# Design review: an antibody Fv against a Saccharibacteria ATP synthase subunit

The binder covers a surface made mostly of strands, where aromatic, aliphatic and proline side chains lie among charged and polar ones. This surface belongs to the ATP synthase F1 complex delta/epsilon subunit N-terminal domain-containing protein from unclassified Candidatus Saccharibacteria.

Target, possibly a single domain: MRPTKTIGVKIYSPSKVYFDGQALTFSAVNDTGPFDILPRHKNFMSLLRPCNIRIRKPDNLEFVLPISRGVLHVKQDKVTVFLDI

Starting Fv: VH: DVQLQESGPSLVKPSQTLSLTCSVTGDSVAIWEWSWIRKFPGNRLEYMGYVWDYDDIFYNPSLKSRISITRDTSKNQYYLDLNSVTTEDTATYYCANLRKEYWGQGTLVTVSA VL: DIVLTQSPATLSVTPGNSVSLSCRASQSVTVLLHWYQQKSHESPRLLIKYADDRASGIPSRFRGRGRGTRFRLSINSVETEDFGMYFCQQSGSALRTFGGGTKLEIK

All structures and changes in binding described here are predictions, not measurements. Numbering runs sequentially along each chain. Each variant is built from and compared with the working design, the best so far.

## 1. Heavy-chain D53S+D56H

In CDR-H2, Asp53 and Asp56 form salt bridges with target Arg49 and Arg54, respectively. This variant is predicted to bind far more weakly than the starting design. It has no reliable pose, but removing acids that face arginines plausibly spoils the charge match.

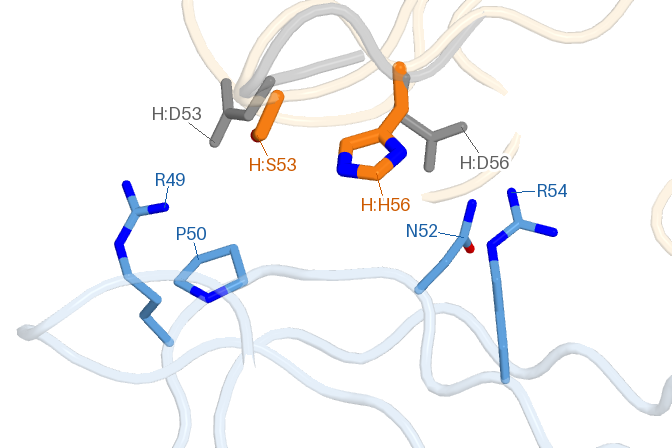
Heavy-chain D53S+D56H laid onto the earlier pose, with old side chains gray, new ones orange, and target Arg49, Pro50, Asn52 and Arg54 blue. The close-ups each come from a single predicted structure, whose polar contacts are dashed; only those that persist from model to model count as bonds in the text.

## 2. Light-chain Y50L

Tyr50 in CDR-L2 rests against target Lys16 and Tyr18 and makes a backbone hydrogen bond to Lys16. The modelled interaction keeps about the same strength, and tyrosine stays. Leucine retains the packing without the hydrogen bond, while light-chain Thr30 gains packing against target Tyr18. An aromatic ring appears dispensable here.

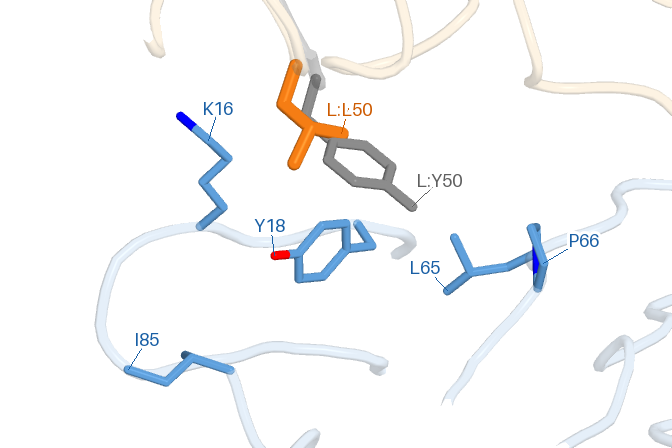
Light-chain Y50L beside target Lys16, Tyr18 and Leu65.

## 3. Heavy-chain Y54V

Tyr54 in CDR-H2 lies against target Val29 and Pro34. With Y54V, predicted binding holds steady, and the working design is unchanged. Valine makes no lasting contact, and heavy-chain Asp53 loses its salt bridge to target Arg49. Both the ring packing and that bridge therefore seem to contribute little.

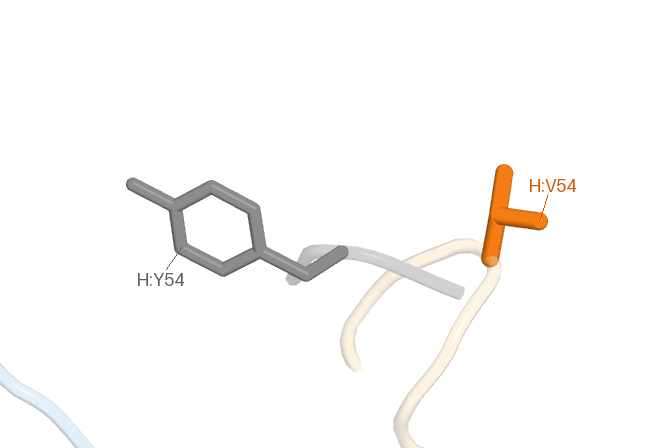
Heavy-chain Y54V, with the old binder laid onto the new pose and no target residue near enough to draw.

## 4. Heavy-chain I31Y

Ile31 in CDR-H1 only grazes target Arg49. This binder is expected to bind about as strongly as the working design and is not adopted. Tyrosine finds no steady partner, which may explain the indifference, although heavy-chain Glu33 also loses its hydrogen bond to target Asn52.

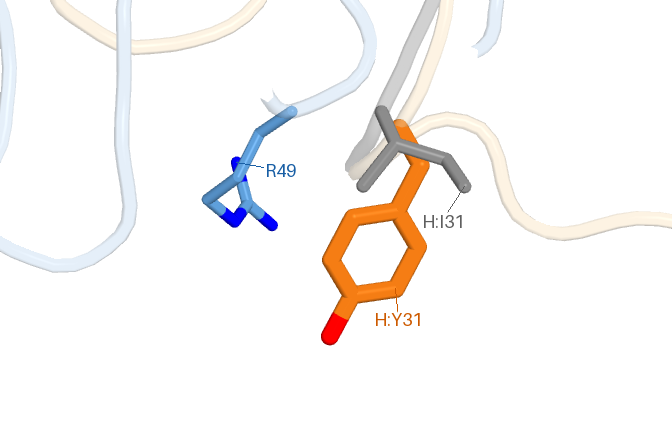
Heavy-chain I31Y near target Arg49.

## 5. Light-chain Y50R

Arginine replaces the tyrosine lying against target Lys16 and Tyr18. The computed interaction loses a great deal of strength, so tyrosine remains. No dependable pose emerges. Since leucine is tolerated, the likely problem is placing a positive charge beside target Lys16, rather than losing the ring.

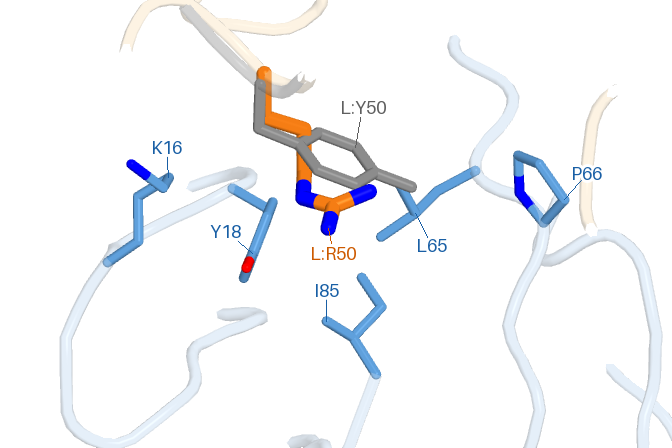
Light-chain Y50R laid onto the earlier pose, near target Lys16, Tyr18 and Leu65.

## 6. Light-chain Y50F

This substitution removes the hydroxyl from the same tyrosine beside target Lys16 and Tyr18. Predicted binding stays level, and the working design stands. Phenylalanine preserves the packing and the backbone hydrogen bond, suggesting that the hydroxyl adds little and an uncharged, hydrophobic side chain suffices.

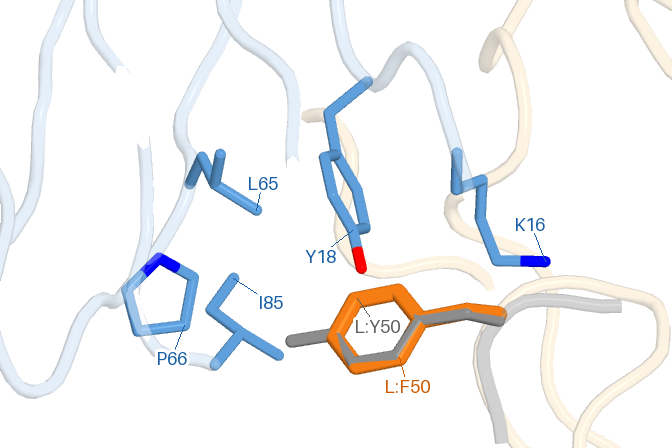
Light-chain Y50F with target Lys16, Tyr18 and Leu65.

## 7. Heavy-chain D56H

Asp56, the salt-bridge partner of target Arg54, now changes alone. This binder is predicted to bind more weakly than the working design and is set aside. Its pose is uncertain, but histidine probably cannot replace the charge pairing. The larger loss in variant 1 suggests that D53S adds a cost, at least alongside D56H.

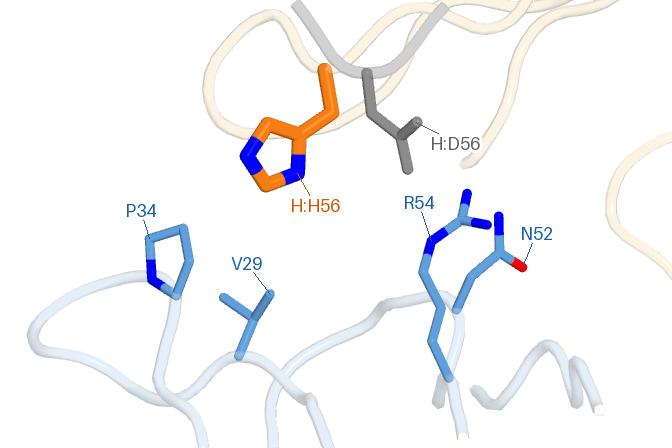
Heavy-chain D56H among target Val29, Pro34, Asn52 and Arg54.

## 8. Heavy-chain W52F

Trp52 in CDR-H2 covers target Pro50, Cys51 and Asn52. The modelled interaction gains strength, and W52F enters the working design. Phenylalanine touches the same residues, so the contacts do not explain the gain. The smaller ring may simply fit more comfortably.

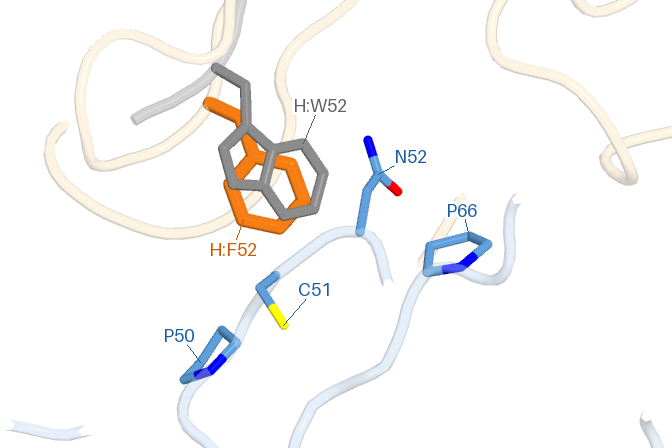
Heavy-chain W52F against target Pro50, Cys51 and Asn52.

## 9. Light-chain L32F+G92L

Leu32 in CDR-L1 contacts target Phe63 and Leu65, while Gly92 in CDR-L3 shares a backbone-to-backbone hydrogen bond with target Val64. With L32F+G92L, predicted binding weakens sharply, and neither substitution is kept. The model cannot place the binder reliably. Crowding is plausible, but either larger side chain could be responsible.

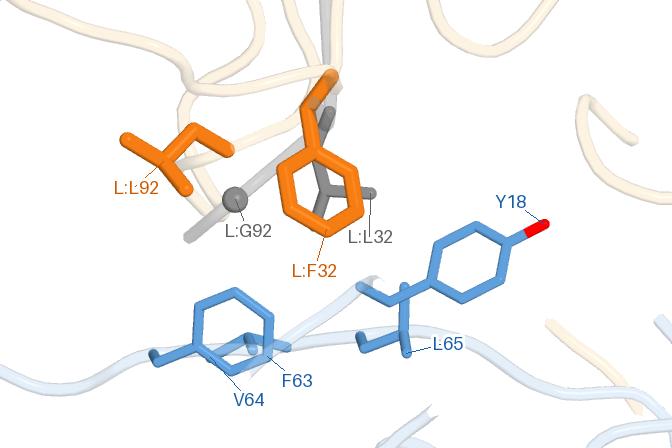
Light-chain L32F+G92L with target Tyr18, Phe63, Val64 and Leu65.

## 10. Heavy-chain Y50L + light-chain A94L

Heavy-chain Tyr50 in CDR-H2 hydrogen-bonds to target Asn52 and Arg54, and light-chain Ala94 in CDR-L3 brushes target Arg54 and Val64. This binder is expected to bind more weakly and is dropped. The new Leu94 packs against Arg54 and Val64, while Leu50 has no stable contact. The lost hydrogen bonds may outweigh the added packing, though neither change is tested alone.

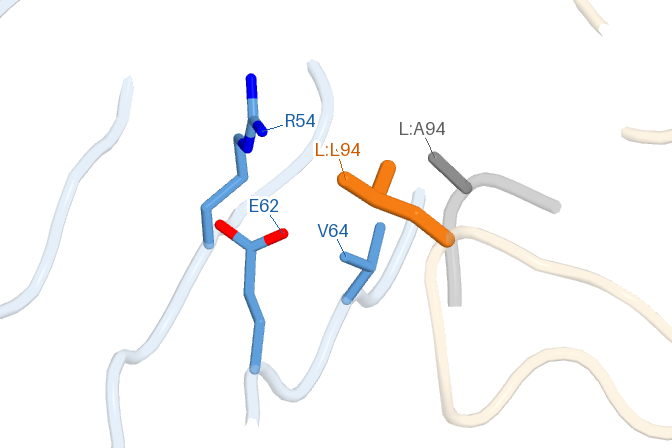
Light-chain A94L beside target Arg54, Glu62 and Val64.

## 11. Heavy-chain R99H

In the working design, Arg99 of CDR-H3 hydrogen-bonds to target Ser68. The computed interaction becomes much stronger, and R99H is carried forward. Histidine keeps that bond and settles against target Pro66 and Ile67, while heavy-chain Ile31 gains contact with target Pro50. A compact polar ring probably suits this spot because it can pack and hydrogen-bond at once.

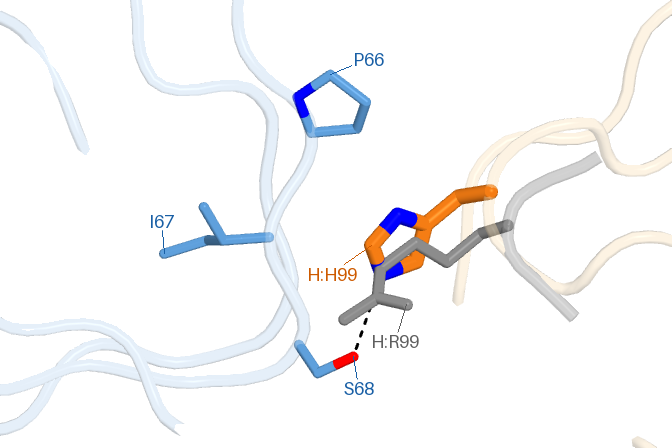
Heavy-chain R99H with target Pro66, Ile67 and Ser68.

## 12. Light-chain L32Y

Leu32 now sits among target Tyr18, Phe63 and Leu65. With L32Y, predicted binding falls steeply, so leucine stays. There is no trustworthy pose to inspect. Taken with variant 9, the result suggests that this hydrophobic site lacks room for an aromatic ring.

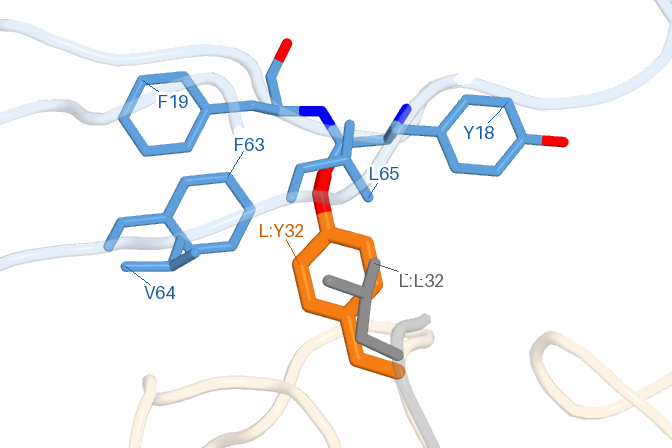
Light-chain L32Y among target Tyr18, Phe63 and Leu65.

## 13. Light-chain S91W

Ser91 in CDR-L3 makes only glancing contact with target Val64. This binder is predicted to bind more weakly and is not retained. Tryptophan reaches target Pro66, light-chain Thr30 meets target Tyr18, and light-chain Arg96 hydrogen-bonds to target Asn52. However, heavy-chain His99 loses target Ile67 and Ser68, and heavy-chain Ile31 loses target Pro50. The bulky ring seems to displace more valuable contacts than it brings.

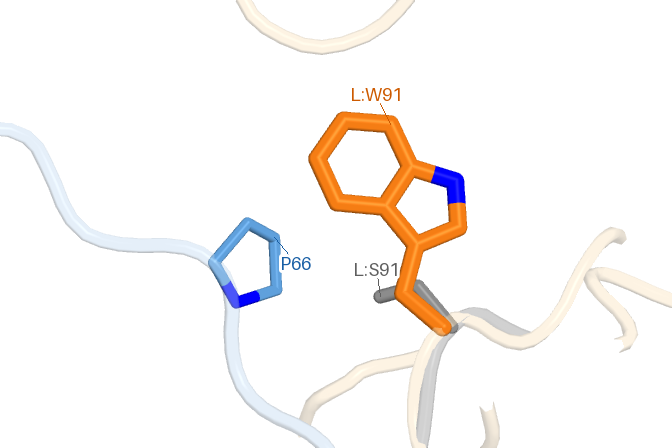
Light-chain S91W beside target Pro66.

## 14. Heavy-chain H99I + light-chain V31I

Heavy-chain His99 engages target Pro66, Ile67 and Ser68, while light-chain Val31 in CDR-L1 leans on target Lys16 and Tyr18. The modelled interaction loses much of its strength, and the pair is discarded.

Ile99 retains only Pro66, whereas light-chain Ile31 keeps valine's partners. Heavy-chain Ile31 leaves target Pro50, light-chain Thr30 loses its bond to target Tyr18, and light-chain Asp53 gains packing against target Lys16. Losing the histidine contacts is a likely cause, but V31I may contribute.

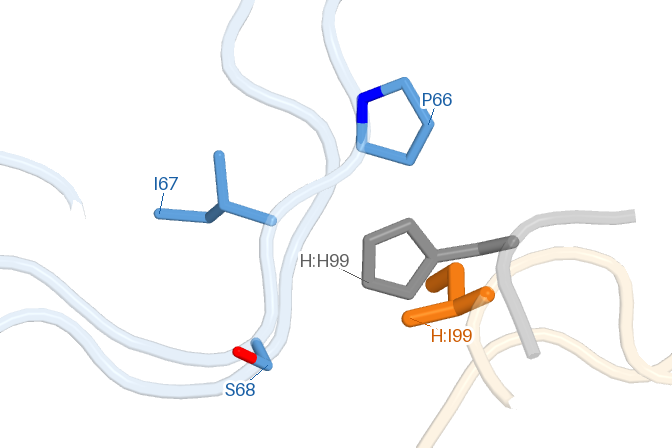
Heavy-chain H99I with target Pro66, Ile67 and Ser68.

## 15. Light-chain T30L+G92I

Thr30 in CDR-L1 hydrogen-bonds to the backbone of target Tyr18, and the Gly92 backbone pairs with that of target Val64. With T30L+G92I, predicted binding improves greatly, and both join the working design.

Leu30 trades its hydrogen bond for packing against target Phe19 and Phe63. Ile92 also meets Phe63 and keeps the backbone bond. Elsewhere on the light chain, Ser93 packs against and hydrogen-bonds to target Glu62, and Tyr50 takes over target Leu65 from Leu32. Burying the phenylalanines probably drives the gain, though each substitution's share is unknown.

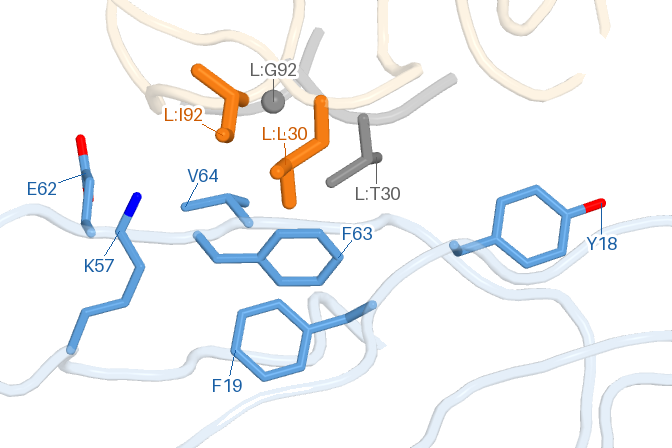
Light-chain T30L+G92I with target Tyr18, Phe19, Glu62, Phe63 and Val64.

## 16. Heavy-chain Y50T + light-chain D52W

Heavy-chain Tyr50 hydrogen-bonds to target Asn52 and Arg54, and light-chain Asp52 in CDR-L2 forms a salt bridge with target Lys16. This binder is expected to bind far more weakly and is set aside.

Thr50 makes no persistent contact, Trp52 lies against Lys16, and the pose shifts. Light-chain Ala94 gains packing and a backbone bond with target Glu62, but heavy-chain Trp32, Glu33 and Phe52 lose target Ser68, Asn52 and Pro50, respectively. Removing polar anchors from both chains plausibly lets the binder slip.

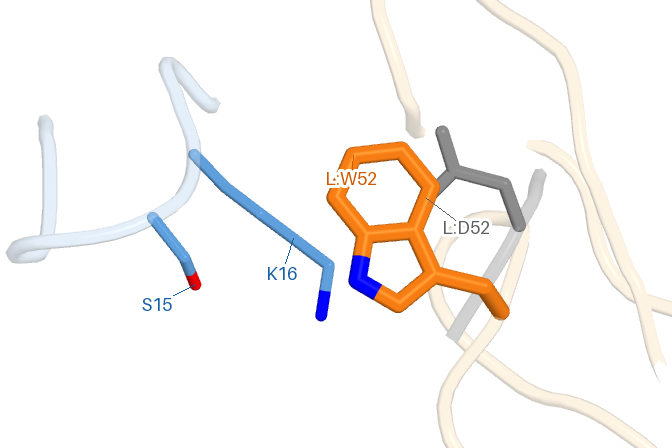
Light-chain D52W near target Ser15 and Lys16.

## The resulting design

The best design is variant 15, which combines heavy-chain W52F+R99H with light-chain T30L+G92I. It is predicted to bind far more strongly than the start, and its interface is modelled with confidence.

Final Fv: VH: DVQLQESGPSLVKPSQTLSLTCSVTGDSVAIWEWSWIRKFPGNRLEYMGYVFDYDDIFYNPSLKSRISITRDTSKNQYYLDLNSVTTEDTATYYCANLHKEYWGQGTLVTVSA VL: DIVLTQSPATLSVTPGNSVSLSCRASQSVLVLLHWYQQKSHESPRLLIKYADDRASGIPSRFRGRGRGTRFRLSINSVETEDFGMYFCQQSISALRTFGGGTKLEIK

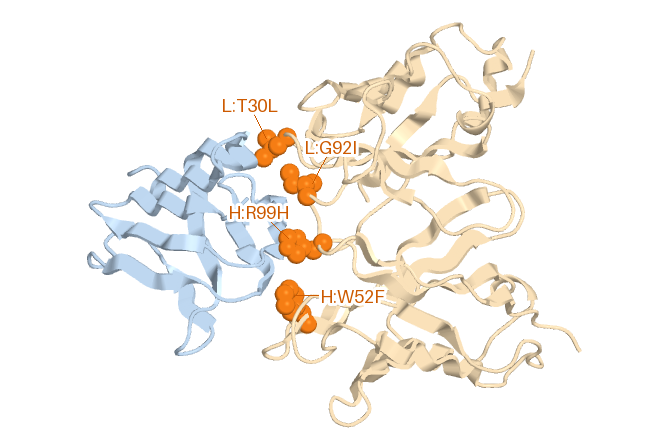
The final complex, with the target pale blue, the binder pale orange and side chains that differ from the start as orange spheres.

## What this target wants

On the heavy chain, the predictions favor compact rings: phenylalanine at 52 over target Pro50 to Asn52, and histidine at 99 along target Pro66 to Ser68. They also favor polar partners for target Asn52 and Arg54, supplied by heavy-chain Asp56 and probably Tyr50, which is changed only in pairs. Heavy-chain positions 31 and 54 appear more tolerant.

On the light chain, the predictions favor branched aliphatic side chains at 30 and 92 together, covering target Phe19 and Phe63 while preserving the backbone bond to target Val64. Leucine suits position 32, and tyrosine, phenylalanine or leucine serves at 50. Light-chain Asp52 and Asp53 supply negative charge around target Lys16, though neither is tested alone.

The predictions argue against an aromatic ring at light-chain 32, tryptophan at light-chain 91, positive charge beside target Lys16 and removal of the polar partners of target Arg54. Added bulk appears to pay where it covers hydrophobic target surface without dislodging these anchors.